Student: The target is a BAX-like apoptosis regulator from the fish group Clupeocephala: MLNDSTLQPTQEVFMKVAREIFSDGKFNWGRVVALFYFACRLVIKAIITKIPDIIRTIINWTMSYIQEHVITWIREQGGWEGIRSYFGTPTWQTIGVFLAGVLTTVVVIRKM

The starting design is a 79-residue minibinder: PVPFEQSFLNFLNMQLADEIAAALIEQVKKKLKGGKKKKEMKKKIKKVLKLHIKAKIAAMNGDQKTYNKAIEEMLKIAN

Predicted structure:
Amino acid sequence: MLNDSTLQPTQEVFMKVAREIFSDGKFNWGRVVALFYFACRLVIKAIITKIPDIIRTIINWTMSYIQEHVITWIREQGGWEGIRSYFGTPTWQTIGVFLAGVLTTVVVIRKM
Amino acid sequence: PVPFEQSFLNFLNMQLADEIAAALIEQVKKKLKGGKKKKEMKKKIKKVLKLHIKAKIAAMNGDQKTYNKAIEEMLKIAN
């Protein structure tokens, strides 16, 4: 895994790390989580180093990679059912977390 | 129902919006620490939070155009 001194938010860095995570062509949930976590770290790096213009590009690289290389495997695990089995997060809980987050945000905005 | 592929991508976009908003709010807090700057800080944080909600709703609906615009606007406010 690349250290922080080489972690520049470039497509080459993203693709190199993505290939490294899935280097043997095998998928598991740990690797899927690692890919998404890495993408989040790149976005945060772009924000901290004040190069926000690349954040949209990083999001696009991540979503395209997942759609092209990862999502078929997730579908083979049962889609949402496979996710629920591994992480314990059923679909109705996902909706509840979204609604709770929106309500909390509205309350925070009103109090400011 | 929405196909799995699209619903999963929508969910990931919602999670990314959460991470971006959190990071931008922390950046605003660091940049505008202090008494007189506290009012400006609160104003910027409110704008980021409003756009965060807009991005999450857009992601839930698969509206990539609105989502991308909301993200870009968040970045401009916190910059």

How does it sit?

Tutor: Its first helix lays Phe4, Phe8, Leu12 and Leu16 along a largely hydrophobic target surface running from Trp80 to Phe36 and Ile59. The second helix meets target Thr105 and Ile109, and the third reaches target Arg56. All structures and binding outcomes here are computational estimates, not measurements.

Student: With that as the baseline, what do Leu16Asn and Asn68Lys do together?

Tutor: Leu16 rests against target Phe36, Ile59 and Met63, and Asn68 against target Arg56. This mutant ranks far worse. It has no reliable pose, but burying a polar amide or placing lysine beside arginine could each be costly.

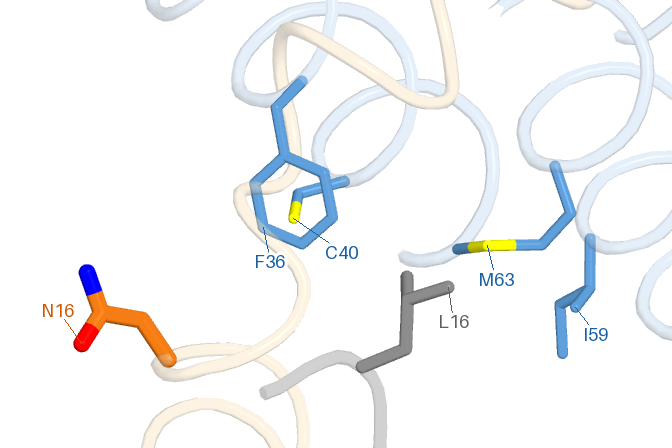
Leu16Asn is overlaid on the earlier pose, with the old side chain gray, the new one orange, and target Phe36, Cys40, Ile59 and Met63 blue. Only one of the repeated predictions is pictured each time, with dashes for its possible hydrogen bonds; a bond that most other predictions lack is treated as absent in the text.

Student: What about Ser7Leu with Leu12Phe?

Tutor: Ser7 hydrogen-bonds to target Trp80, while Leu12 touches target Phe36, Met63 and Ile66. Predicted binding is sharply reduced. The placement is uncertain, though leucine cannot keep that hydrogen bond and phenylalanine may crowd its neighbours.

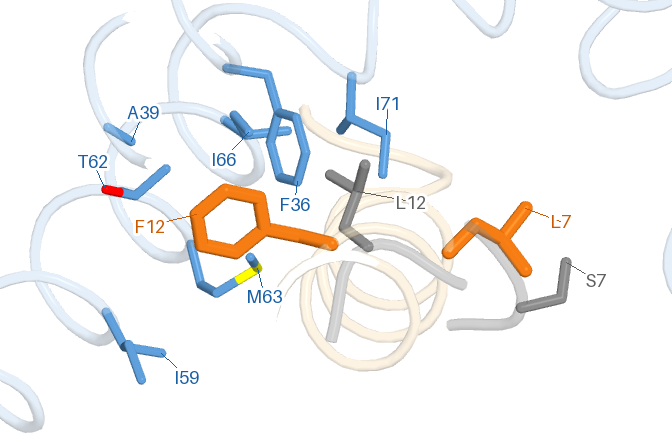
Ser7Leu and Leu12Phe are overlaid on the earlier pose near target Phe36, Met63 and Ile66.

Student: And Leu12Phe with Ile45Ala?

Tutor: Leu12 has those same partners, and Ile45 only grazes target Met112. The pair ranks worse, with no dependable pose. Suspicion falls on the shared phenylalanine, although neither mutant isolates it.

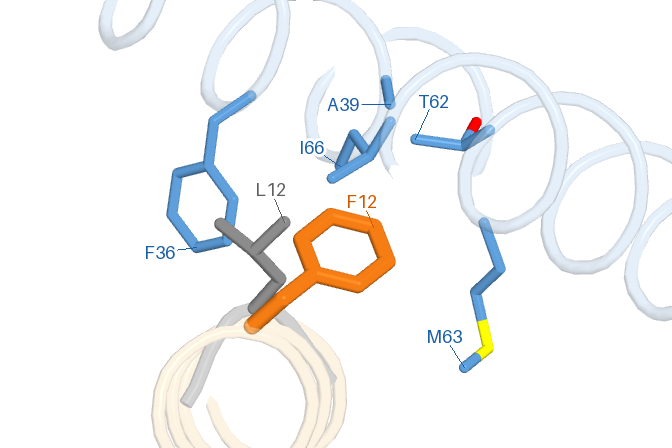
Leu12Phe is shown with target Phe36, Met63 and Ile66.

Student: How do Asn13Gly and Lys50Val fare?

Tutor: Asn13 brushes target Ile59 and Met63, and binder Lys50 leans on target Ile109. Predicted binding is reduced. No trustworthy contacts explain why, but glycine and valine could both destabilize their helices.

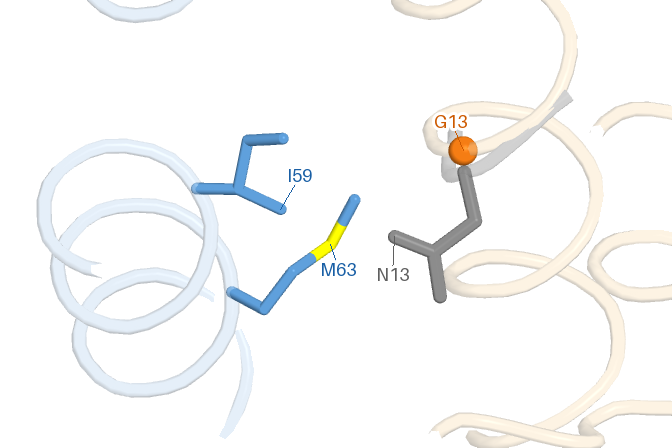
Asn13Gly appears beside target Ile59 and Met63.

Student: What happens with Phe4Val alone?

Tutor: Phe4 nestles among target Ile74, Arg75, Gly79, Trp80 and Ile83. The mutant ranks much worse. Its pose is unresolved, but valine is probably too small to cover the ring's patch.

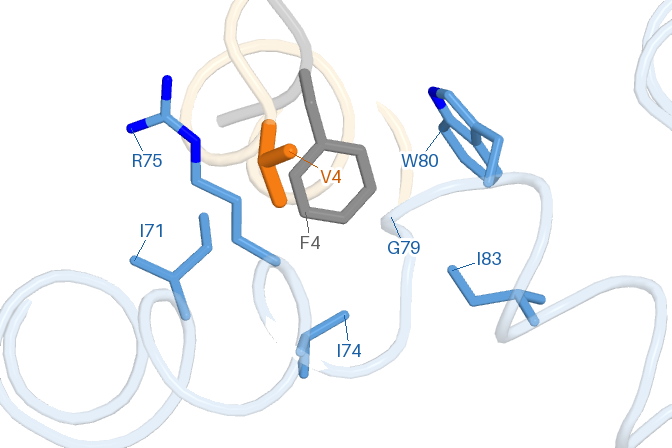
Phe4Val is overlaid on the earlier pose near target Ile74, Trp80 and Ile83.

Student: And Gln27Tyr?

Tutor: Gln27 hydrogen-bonds to the backbone of target Ile47. Tyrosine ranks worse. The model cannot place this binder confidently, so a lost hydrogen bond is only a plausible cause.

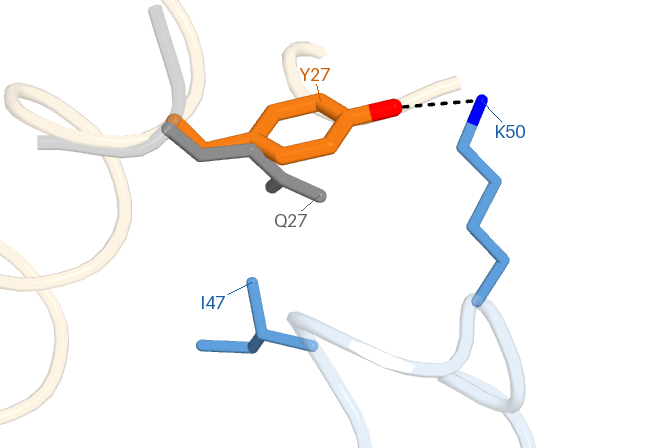
Gln27Tyr is drawn with target Ile47 and Lys50.

Student: What does Leu16Phe do?

Tutor: Leu16 sits on target Phe36, Ile59 and Met63. Predicted binding is greatly improved, and this becomes the baseline. The ring keeps target Phe36 and Ile59 and trades Met63 for Ala39, Cys40, Val43 and Thr62. It seems to fill a hydrophobic pocket that leucine leaves partly empty. Nearby, binder Leu9 picks up target Met63, and binder Ile20 gains target Ile47.

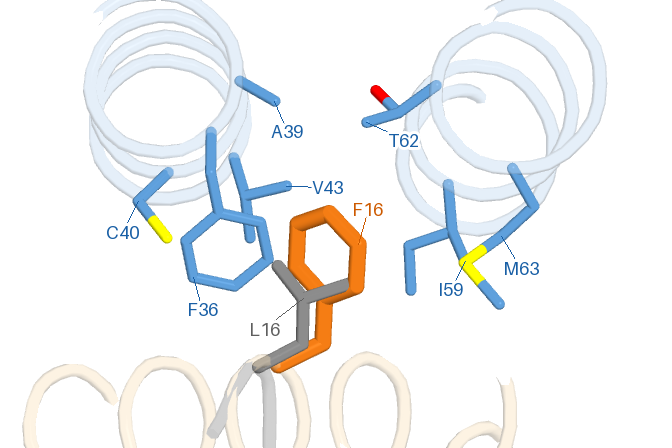
Leu16Phe is shown among target Phe36, Ala39, Cys40, Val43, Ile59 and Thr62.

Student: How about Phe8Val with Asn13Thr?

Tutor: Phe8 contacts target Ile71, Ile74, Trp80 and Ile83, whereas binder Asn13 hardly reaches the target. Together they rank far worse, without a reliable pose. Losing the ring is the likelier cause, though threonine may contribute.

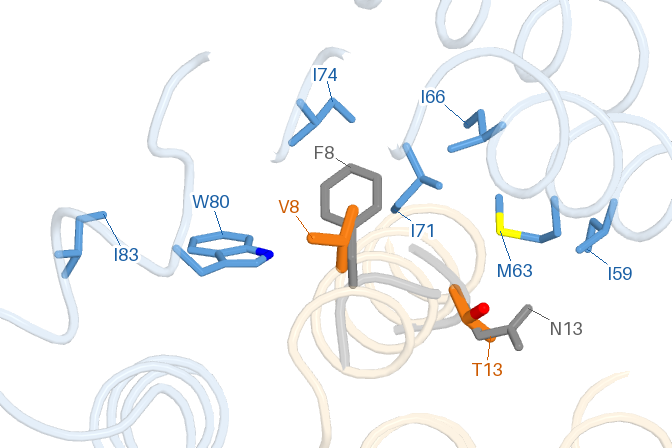
Phe8Val and Asn13Thr appear with target Met63, Ile71, Ile74 and Trp80.

Student: And Ser7Ala with Ile20Val?

Tutor: Ser7 has its hydrogen bond to target Trp80, and Ile20 lies against target Val43 and Ile47. Predicted binding is strongly reduced. Ala7 still touches the tryptophan but loses the bond, while Val20 only skims the surface. Either loss could matter.

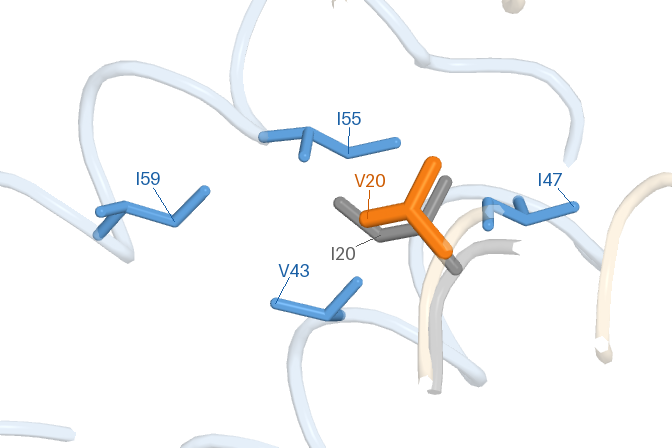
Ile20Val is drawn beside target Val43, Ile47 and Ile55.

Student: What comes of Phe16Val?

Tutor: Phe16 occupies the pocket around target Phe36, Val43 and Ile59. Valine ranks far worse. No clear pose emerges, but such a short side chain presumably leaves a cavity.

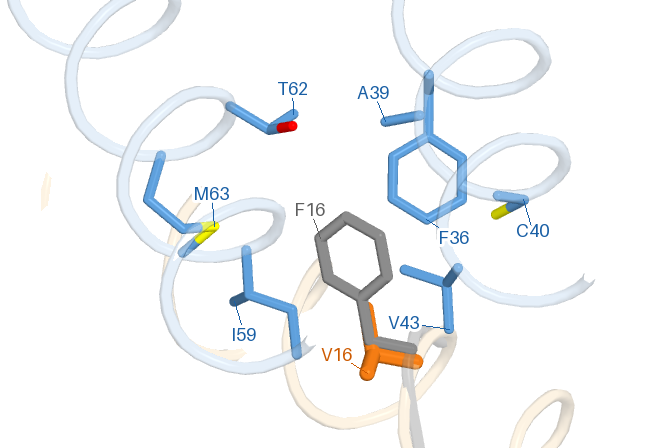
Phe16Val is overlaid on the earlier pose among target Phe36, Val43 and Ile59.

Student: What about Met14Arg?

Tutor: Met14 rests on target Phe98. There is a large reduction in predicted binding. Arginine finds no stable partner and the binder shifts, with its Phe4, Lys42 and Lys46 losing target Ile83, Met112 and Ile109, respectively. A charge probably suits this nonpolar spot poorly.

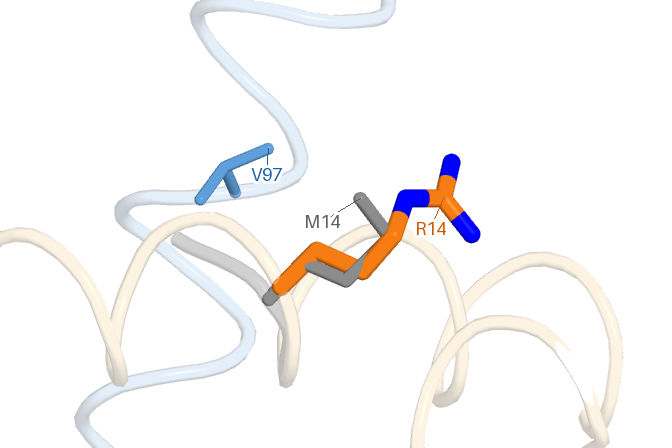
Met14Arg is shown near target Val97, with the old binder overlaid on the new pose.

Student: And Asn68Glu?

Tutor: Asn68 touches target Arg56. Predicted binding is essentially unchanged, so the baseline stays. Glutamate forms a salt bridge with that arginine, but the cost of drawing both charges out of water may cancel the benefit.

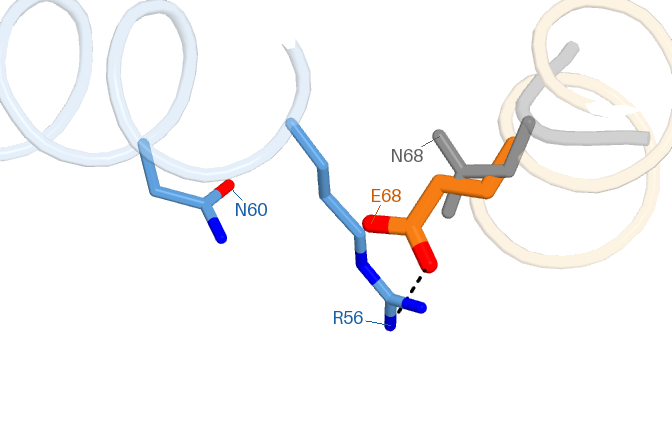
Asn68Glu appears with target Arg56 and Asn60.

Student: How does Glu19Val compare?

Tutor: Glu19 lies against target Cys40. This mutant ranks better and becomes the baseline. Valine contacts target Cys40, Ile44 and Leu103, a nonpolar patch that likely prefers it to a carboxylate. The pose also shifts, costing binder Gln27 its hydrogen bond and binder Lys42 and Lys46 their contacts with target Met112 and Ile109.

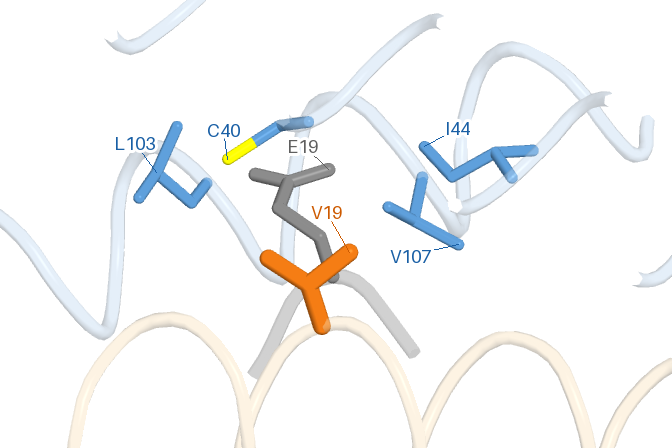
Glu19Val is drawn with target Cys40, Ile44, Leu103 and Val107.

Student: With Val19 in place, what does Phe16Leu do?

Tutor: Phe16 still spans the target pocket from Phe36 to Thr62. Returning to leucine reduces predicted binding. It keeps only target Phe36 and Ile59, again suggesting an underfilled pocket, even though binder Phe11 and Gln27 gain contacts with target Ile95 and Ile47.

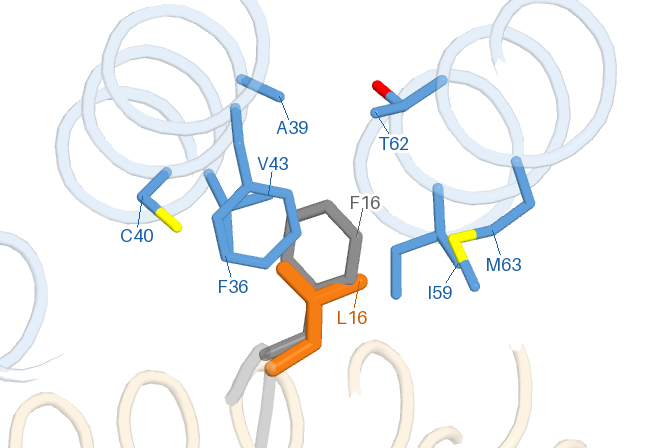
Phe16Leu is shown among target Phe36, Cys40, Val43, Ile59 and Thr62.

Student: What about Val2Pro with Leu24Val?

Tutor: Val2 sits in a binder loop with no lasting target contact, and Leu24 touches target Ile47. The pair ranks better, and both substitutions join the baseline. Neither new residue steadily touches the target, so the contacts do not explain the gain, and neither can take the credit alone.

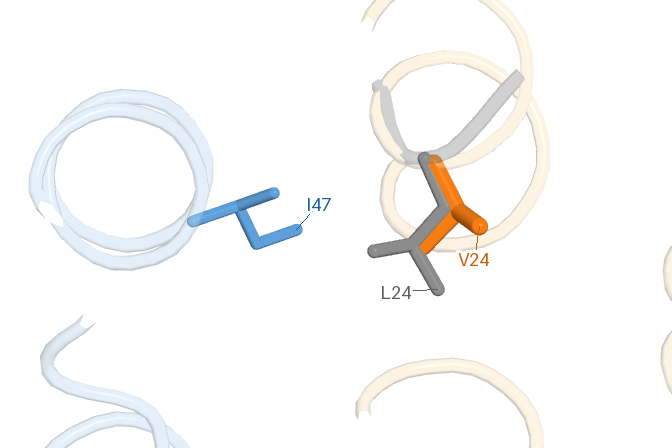
Leu24Val appears beside target Ile47.

Student: And Leu9Val with Ala78Asp?

Tutor: Leu9 meets target Met63, Gln67 and Ile71, and Ala78 makes a backbone hydrogen bond to target Lys50. The mutant ranks about the same and is not carried forward. Val9 loses target Ile71, Asp78 forms a salt bridge with target Lys50, and binder Met14 and Val24 gain target Phe98 and Ile47. These effects may offset one another, or each may be small.

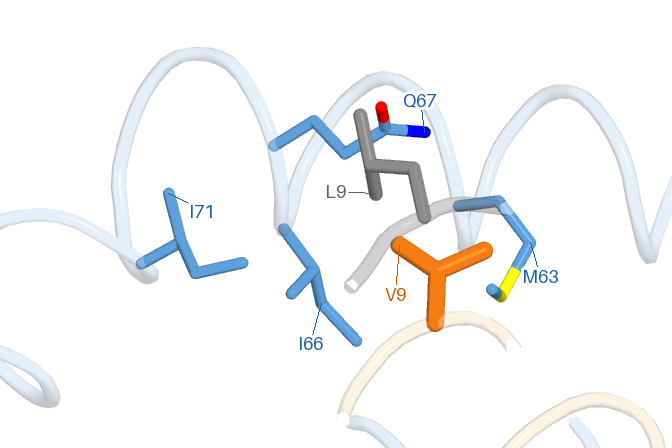
Leu9Val is drawn with target Met63, Ile66, Gln67 and Ile71.

Student: Which design ranks best overall?

Tutor: The one carrying Val2Pro, Leu16Phe, Glu19Val and Leu24Val, which ranks far better than the start and has a confidently predicted interface: PPPFEQSFLNFLNMQFADVIAAAVIEQVKKKLKGGKKKKEMKKKIKKVLKLHIKAKIAAMNGDQKTYNKAIEEMLKIAN

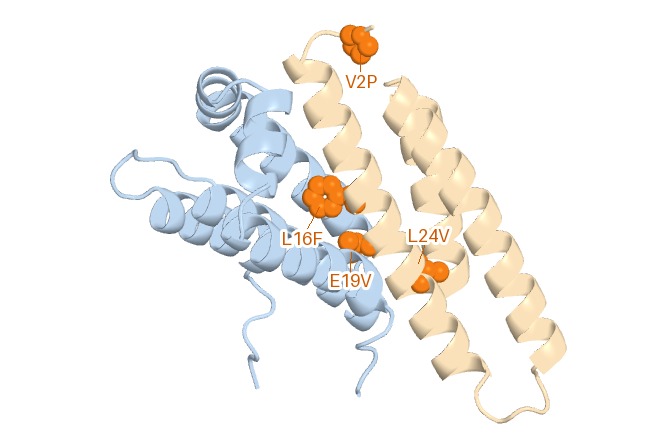
The whole final complex shows the target in pale blue and the binder in pale orange, with side chains that differ from the start as orange spheres.

Student: So what does this target want from a binder?

Tutor: The predictions favor a first helix with a closely fitted hydrophobic face. Phenylalanine at binder position 16 outranks both leucine and valine in the pocket around target Phe36, Val43 and Ile59. Around target Trp80, they favor binder Phe4 and probably Phe8. Beside target Cys40 and Ile44, nonpolar valine at binder position 19 ranks above glutamate.

Paired substitutions also suggest keeping the binder's Ser7 for its hydrogen bond, Leu12 for its moderate size and Ile20 for its reach, though none is tested alone. The predictions argue against shrinking the aromatic anchors or putting arginine at binder position 14, and against tyrosine at 27 in the starting design. On the third helix, binder Glu72 pairs with target Arg56 and binder Leu75 rests on target Ile47, Pro52 and Ile55, but mutants adding salt bridges from that helix show no clear gain in predicted binding.